Scientist: The starting design is a nanobody against a predicted aconitase subunit 2 from Betaproteobacteria, possibly a single domain of it.

Target: MSKVVNVKRAWGPTVEGEVLVMREGFSPRYDLDRVTGIISRIGHSVEGHSVKNRVLVIPTSKGGVAGGWAFFDLLHKGIAPLALVFGKLNPVMVQGAVLANMPITEGWDENILDLLQTGDRVTIDPANKRILV

Starting binder: EVQLVESGGGLVQPGGSLRLSCAASGRTSILDSVGWFRQAPGQEREFVALILLDDGDTDYSDSAKGRFTISRDNAKNTVYLQMNSLKPEDTGVYFCAAVSISEELKAYWGQGTQVTVSS

Structure prediction before any mutation:
């Protein structure tokens, strides 16, 4: 029986996939090799994992305007994440993802970092503002 | 609802310049950013430039940096792309796009304006 986690805001289509659970902030400009799609920041909680077709669980985002289009660029390169699940959303960070119609959620009524480990499968259901874990 | 209308495209020789305009109407106060994107035939749409409407901070793709400048006139709800030193590889349809994140998590796209760089 799947558990439902409600989210405050959501955008994009319904998707299902494996999660990458980040324990710290994420910057697609500085933490990611944008040629390979591999998390390249030494010491990052998911260092060495590919973001391609994964549901990224990001407690917070970091970085400025320079990272704002990065998710759109990843789509152009064929290495984009499947969806972005934020604890707290940084509007500057997600502009490219919204432009790419990449599924996004913000806020959760239960701390999904306690419910999920990297590799778990989830369904992101933006129309109903929920995540099925 | 927000509508975006691009203008200023056309045919220009290599080395020439064009200024594109993106006029926004409707609920423009909800917008957080405006950007320019382009699409060549048979290619996917690619990022060119972005401006944040709050503080005016900007970013550019590698291909645009040093040649293109994004700017805005808030009184006219218009964002511009000044394109200098144009090359044949800049040919394509240029789209403006706007994003509302604080209010909606929604994107708005214009219809596009054709830029052709050819001798």
């Amino acid at each position: 029986m799947s558990k439902v986690v409600n989210v405050k805001r959501a955008w994009g289509p319904t998707v299902e996939g494996e999660v990458l659970v980040m324990r710290e902030g994420f910057s697609p400009r500085y933490d990611l090799d944008r040629v390979t799609g591999i998390i390249s920041r030494i010491g990052h909680s998911v260092e060495g994992h590919s973001v391609k077709n994964r549901v990224l669980v990001i407690p917070t985002s970091k970085g400025g305007v320079a990272g704002g289009w990065a998710f759109f660029d990843l789509l152009h390169k064929g290495i984009a994440p499947l969806a972005l699940v934020f604890g707290k959303l940084n509007p500057v960070m997600v502009q490219g993802a919204v432009l790419a119609n990449m599924p996004i959620t913000e806020g959760w009524d239960e701390n999904i970092l306690d419910l999920l480990q990297t590799g778990d499968r989830v369904t992101i259901d933006p129309a109903n503002k929920r995540i099925l874990v | 609802e927000v509508q975006l209308v691009e203008s200023g495209g056309g045919l220009v020789q290599p080395g020439g310049s064009l200024r594109l305009s993106c006029a926004a109407s409707g609920r423009t106060s909800i917008l957080d950013s405006v950007g320019w994107f382009r699409q060549a035939p048979g290619q996917e749409r690619e990022f060119v430039a972005l401006i944040l409407l709050d503080d005016g901070d900007t970013d550019y793709s590698d291909s645009a940096k040093g040649r293109f400048t994004i700017s805005r006139d808030n009184a006219k709800n218009t964002v511009y792309l000044q394109m200098n030193s144009l090359k044949p590889e800049d040919t394509g349809v240029y789209f403006c796009a706007a994003v509302s994140i604080s209010e909606e998590l929604k994107a708005y796209w214009g219809q596009g304006t054709q830029v052709t760089v050819s001798s």

Numbering runs sequentially along each chain, not by an antibody scheme. How does the binder sit?

Colleague: Its framework residues F37, F47 and W109 cover the target's helical W69, F72 and L99. CDR1 and CDR2 meet the target's Q95, while CDR3 reaches the strand carrying R9 and W11. All structures and binding effects here come from computation, not measurement.

Scientist: The binder's E104, in CDR3, only grazes the target's R9. Tell me whether E104Q affects binding.

Colleague: It doesn't appear to in the predictions. Glutamine stays just as peripheral, so the charge probably matters little in this pose. The parent, our best design so far, is unchanged.

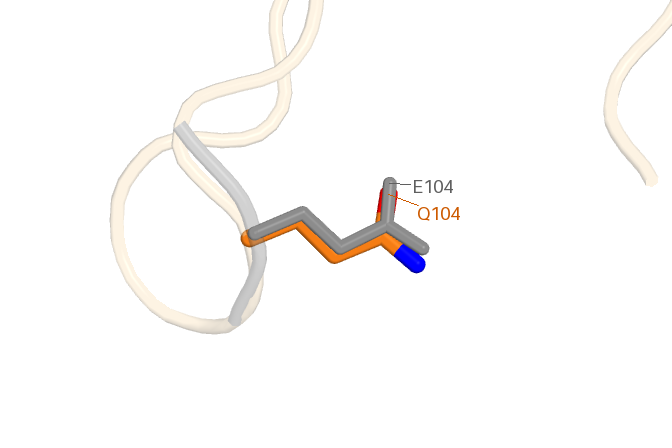
E104Q, with the old side chain gray and the new one orange; target residues, blue in close-ups, are too distant to appear. Dashes in these pictures mark polar contacts in a single prediction; the text follows the consensus of the predictions, so the two can differ.

Scientist: I101 in CDR3 lies against the target's P91, V94 and Q95, and its backbone hydrogen-bonds to R9. If we make I101V, do we lose affinity?

Colleague: No, predicted affinity holds, and the parent stays. Valine gives up Q95 but retains the rest, suggesting that isoleucine's extra carbon is dispensable.

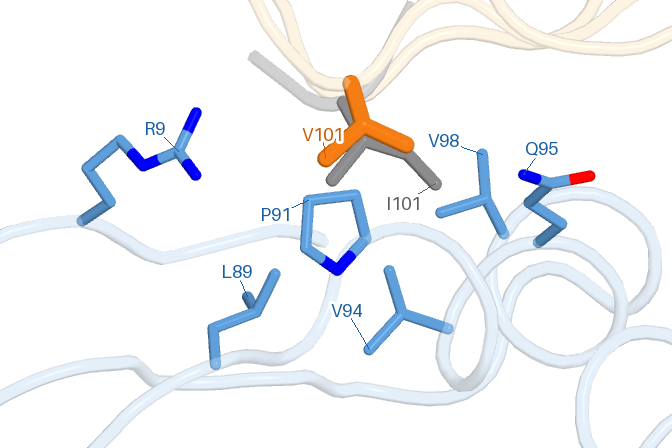
I101V beside target R9, P91, V94 and Q95.

Scientist: Does I101T, at that same spot, bring stronger binding than the parent's?

Colleague: Yes, much stronger predicted binding, and it becomes the parent. Threonine retains the R9 bond and the P91 contact, and the binder's E103 adds a backbone bond to R9. Since valine is similar in size, the hydroxyl may be what helps the loop settle against the strand.

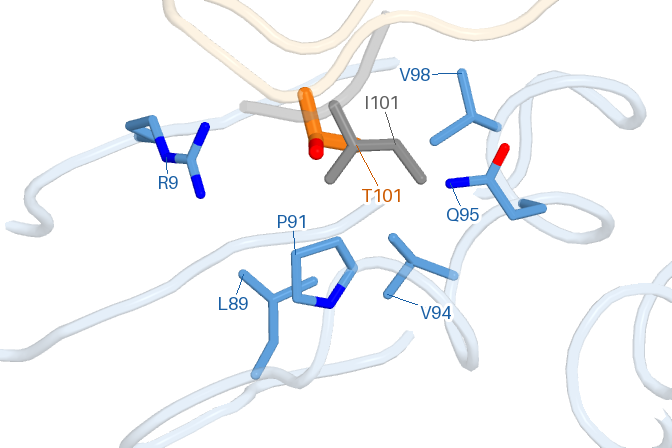
I101T beside target R9, P91, V94 and Q95.

Scientist: CDR3's L105 rests on the target's W11 and I104. Verdict on L105I?

Colleague: Neutral in the model, so we keep leucine. Isoleucine touches target A10, W11 and V98, but contacts elsewhere slip, perhaps cancelling any benefit.

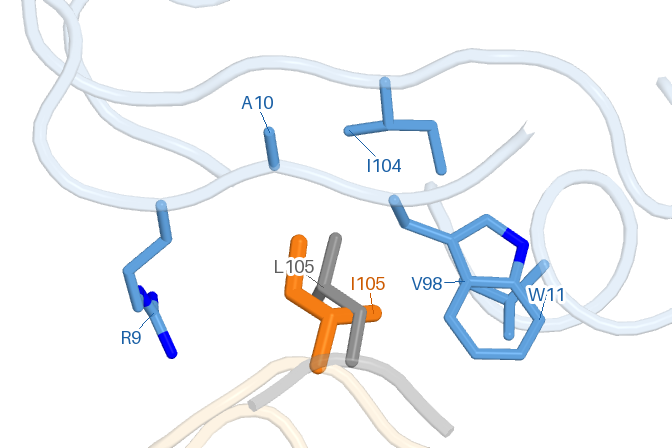
L105I among target A10, W11, V98 and I104.

Scientist: S33 in CDR1 touches and hydrogen-bonds to the target's Q95. Is the S33D variant expected to keep, gain or lose binding?

Colleague: Likely to lose some. Aspartate preserves both interactions, but the binder's L50 leaves target G68 and its D59 stops packing against W69. A charge may be awkward this close to the helix.

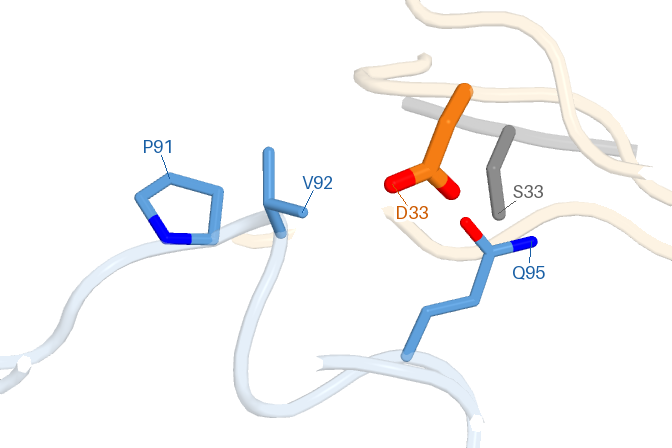
S33D near target P91, V92 and Q95.

Scientist: In CDR3, V99 nestles against target Q95, V98 and L99, S102 brushes R9, and E104 now forms a salt bridge with K129. Tell me whether V99L+S102D+E104Y affects binding.

Colleague: It seems to: predicted binding weakens sharply, and no reliable pose emerges. Crowding at binder position 99 or losing the salt bridge could contribute, but the effects can't be separated.

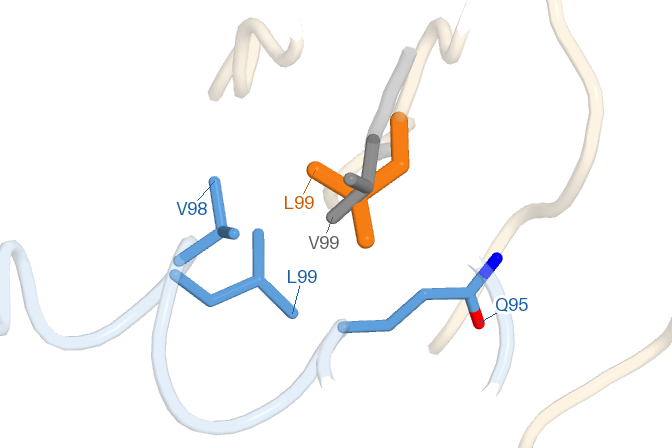
V99L with target Q95, V98 and L99.

Scientist: A97 in CDR3 touches the target's L99. If we make A97H, do we lose affinity?

Colleague: Yes, computed affinity falls steeply. Histidine reaches the target's Q95 and hydrogen-bonds to it, but the binder's F37 loses target F72. The bulky ring probably disturbs the surrounding fit.

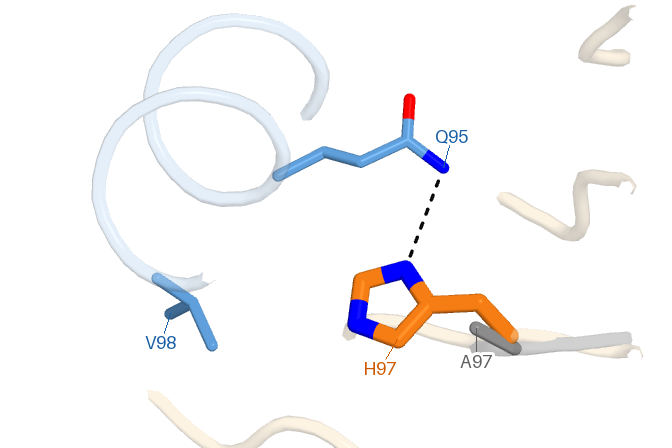
A97H near target Q95 and V98, with the old binder laid onto the new pose.

Scientist: The binder's A97 and V99 face the target's helix, and L105 sits on its W11. Does A97V+V99L+L105I strengthen binding?

Colleague: No, predicted binding is far weaker, without a trustworthy pose. L105I alone is neutral, so I suspect added bulk at 97 or 99.

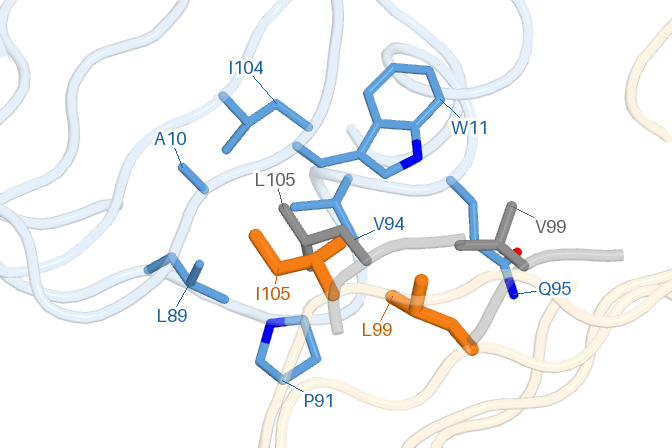
L105I and V99L, with target residues including W11, V94 and Q95.

Scientist: Verdict on V99S, replacing the binder valine that meets target Q95, V98 and L99?

Colleague: Detrimental, as modelled. Serine hardly reaches Q95 or V98 and loses L99, so it probably leaves a hydrophobic patch poorly covered.

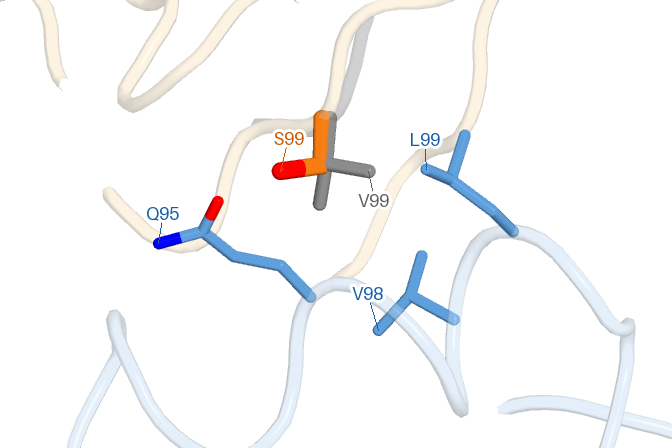
V99S facing target Q95, V98 and L99.

Scientist: D32 in CDR1 only skims the target's Q95. Should D32Q keep, gain or lose binding?

Colleague: It is predicted to lose a great deal. Glutamine touches target V92 and hydrogen-bonds to Q95, but the pose shifts, and the binder's S33, L50 and L52 lose packing contacts. The new bond apparently cannot repay that disruption.

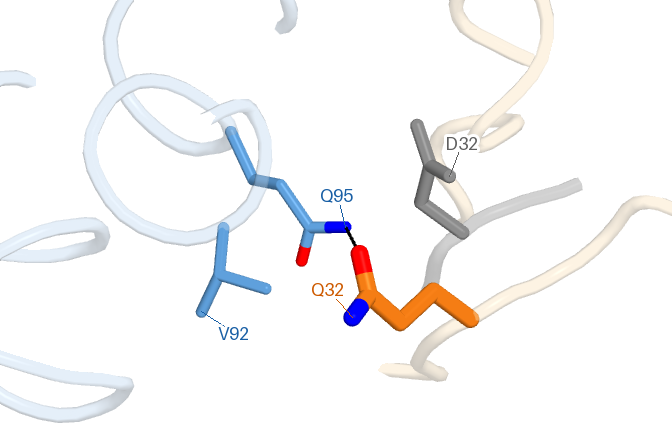
D32Q beside target V92 and Q95.

Scientist: Tell me whether D32N, at the same lightly touching position, affects binding.

Colleague: It seems to: modelled binding weakens. Asparagine still skims the target's Q95, and the binder's A107 loses W11. The contacts explain little, but both amides remove a negative charge, which may matter here.

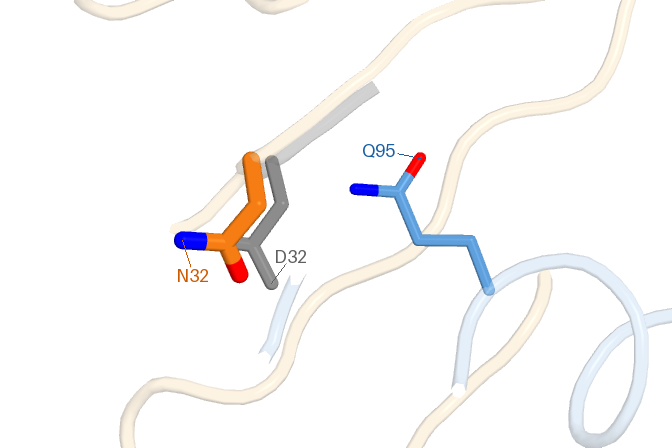
D32N beside target Q95.

Scientist: In CDR3, A98 grazes target L99, L105 meets W11 and I104, and A107 lies against W11, V98 and L99. With A98V+L105V+A107F, do we lose affinity?

Colleague: Yes, predicted affinity drops heavily, and the pose is uncertain. Phenylalanine may not fit where alanine does, though no substitution is isolated.

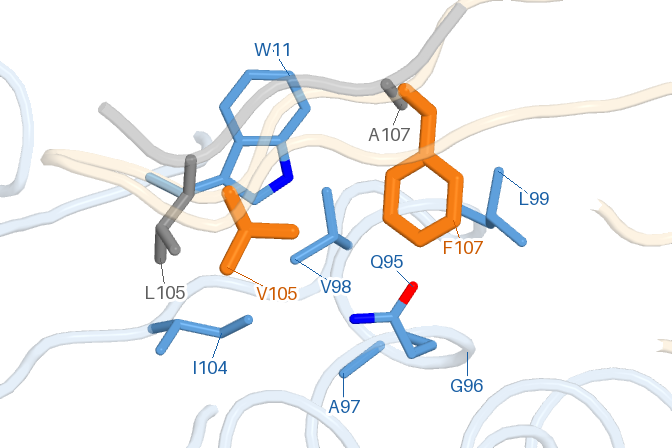
A107F and L105V near target W11, V98 and L99, with the variant laid onto the earlier pose.

Scientist: CDR2's D57 touches the target's V65. Does combining D57N+A98G+L105Y, which also alters those CDR3 contacts with L99 and W11, strengthen binding?

Colleague: No, it weakens in the prediction. Tyrosine touches target R9, W11, V98 and I104 and hydrogen-bonds to E106, but asparagine eases off V65 and the salt bridge to K129 disappears. Those losses may outweigh the ring's contacts.

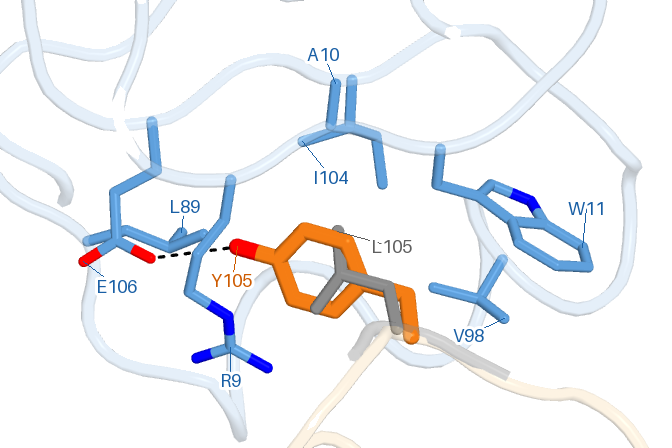
L105Y among target R9, W11, V98, I104 and E106.

Scientist: K106 in CDR3 has only glancing contact with the target's W11 and V98. Verdict on K106R?

Colleague: Beneficial by prediction, so it joins I101T in the parent. Arginine is equally marginal, and the binder's T101 loses target P91, so the contacts don't account for the gain.

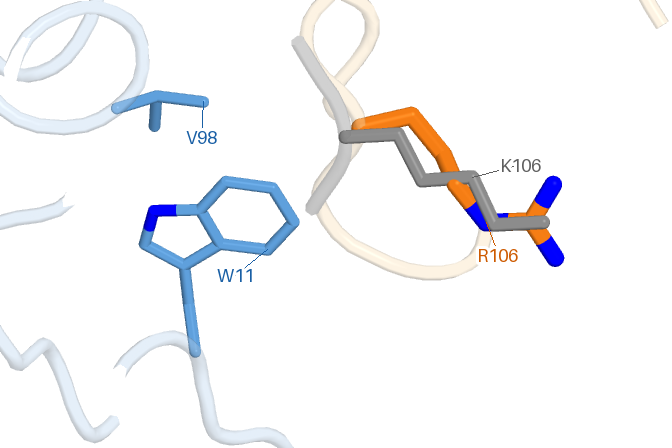
K106R near target W11 and V98.

Scientist: CDR2's L52 touches target V65 and V92, while L105 and A107 still flank W11. Is L52F+L105I+A107G expected to keep, gain or lose binding?

Colleague: Likely to gain, and all three enter the parent. Phenylalanine covers target V92 and Q95, isoleucine meets R9, A10, W11, L89 and V98, and glycine makes little contact. Removing the methyl may let CDR3 sit closer. L105I alone is neutral in an earlier parent, and none can take sole credit.

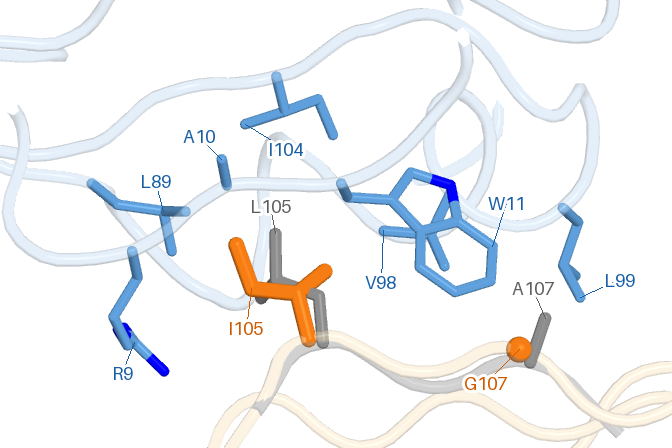
L105I and A107G among target R9, A10, W11, L89 and V98.

Scientist: The binder's D32 now hydrogen-bonds to the target's Q95. Tell me whether D32K affects binding.

Colleague: It seems to: computed binding declines. Lysine lies against target P91 and Q95 without that bond, and the binder's T101 loses L89. This again suggests a preference for a short acidic side chain.

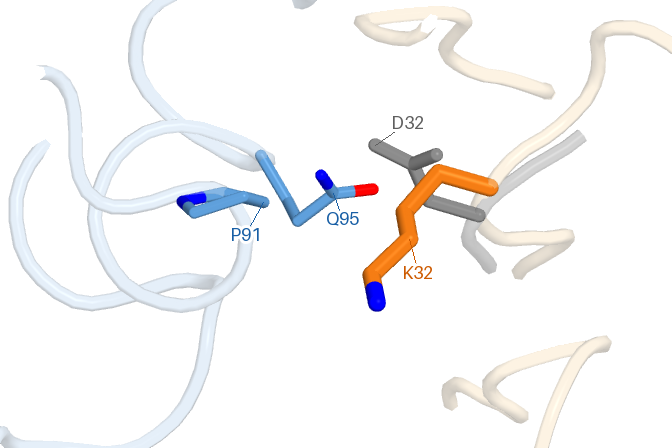
D32K beside target P91 and Q95.

Scientist: The binder's D32, F52 and V99 all meet the target's Q95, with F52 also on V92 and V99 on V98 and L99. If we make D32N+F52W+V99A, do we lose affinity?

Colleague: Yes, a large loss is predicted. Tryptophan adds target P91, but asparagine drops the hydrogen bond, alanine retains only Q95, and the binder's E103 loses its bond to R9. This fits the earlier losses from D32N and V99S, leaving tryptophan's own effect unclear.

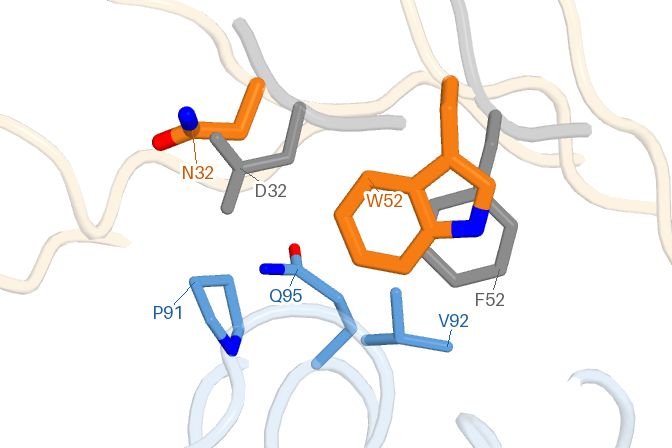
F52W and D32N near target P91, V92 and Q95.

Scientist: Which design comes out best overall?

Colleague: The one carrying L52F+I101T+L105I+K106R+A107G. It has a confidently modelled interface and is predicted to bind far better than the start.

Final binder: EVQLVESGGGLVQPGGSLRLSCAASGRTSILDSVGWFRQAPGQEREFVALIFLDDGDTDYSDSAKGRFTISRDNAKNTVYLQMNSLKPEDTGVYFCAAVSTSEEIRGYWGQGTQVTVSS

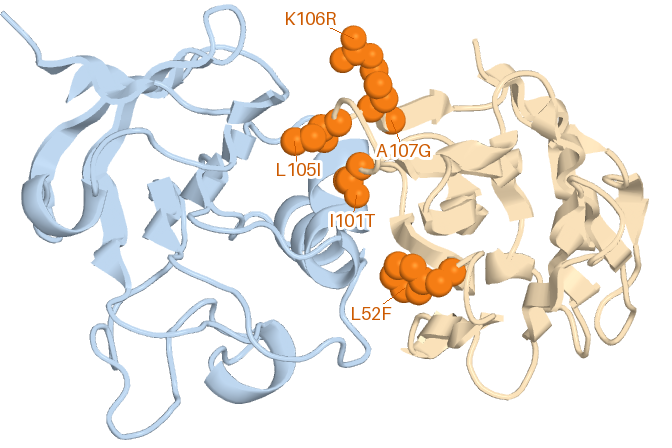
The final complex, with the target pale blue, the binder pale orange and the changed side chains as orange spheres.

Scientist: What does this target want from a binder?

Colleague: The predictions favor hydrophobic cover for its helices: aromatic binder residues F37, F47 and W109 over target W69, F72 and L99, with a small A97 and a snug V99 alongside. Target Q95 takes hydrogen bonds from the binder's short D32 and S33.

Along the strand, they favor threonine at binder position 101, backbone bonds to target R9, and arginine at 106, while the binder's E104 pairs with K129. The binder's F52, I105 and G107 are supported only as a set.

They disfavor removing the charge at binder position 32, adding one at 33, placing a bulky ring at 97 and shrinking V99. Combinations that enlarge 99 or 107 also fare poorly, and extra contacts seem of little value when they disturb the surrounding fit.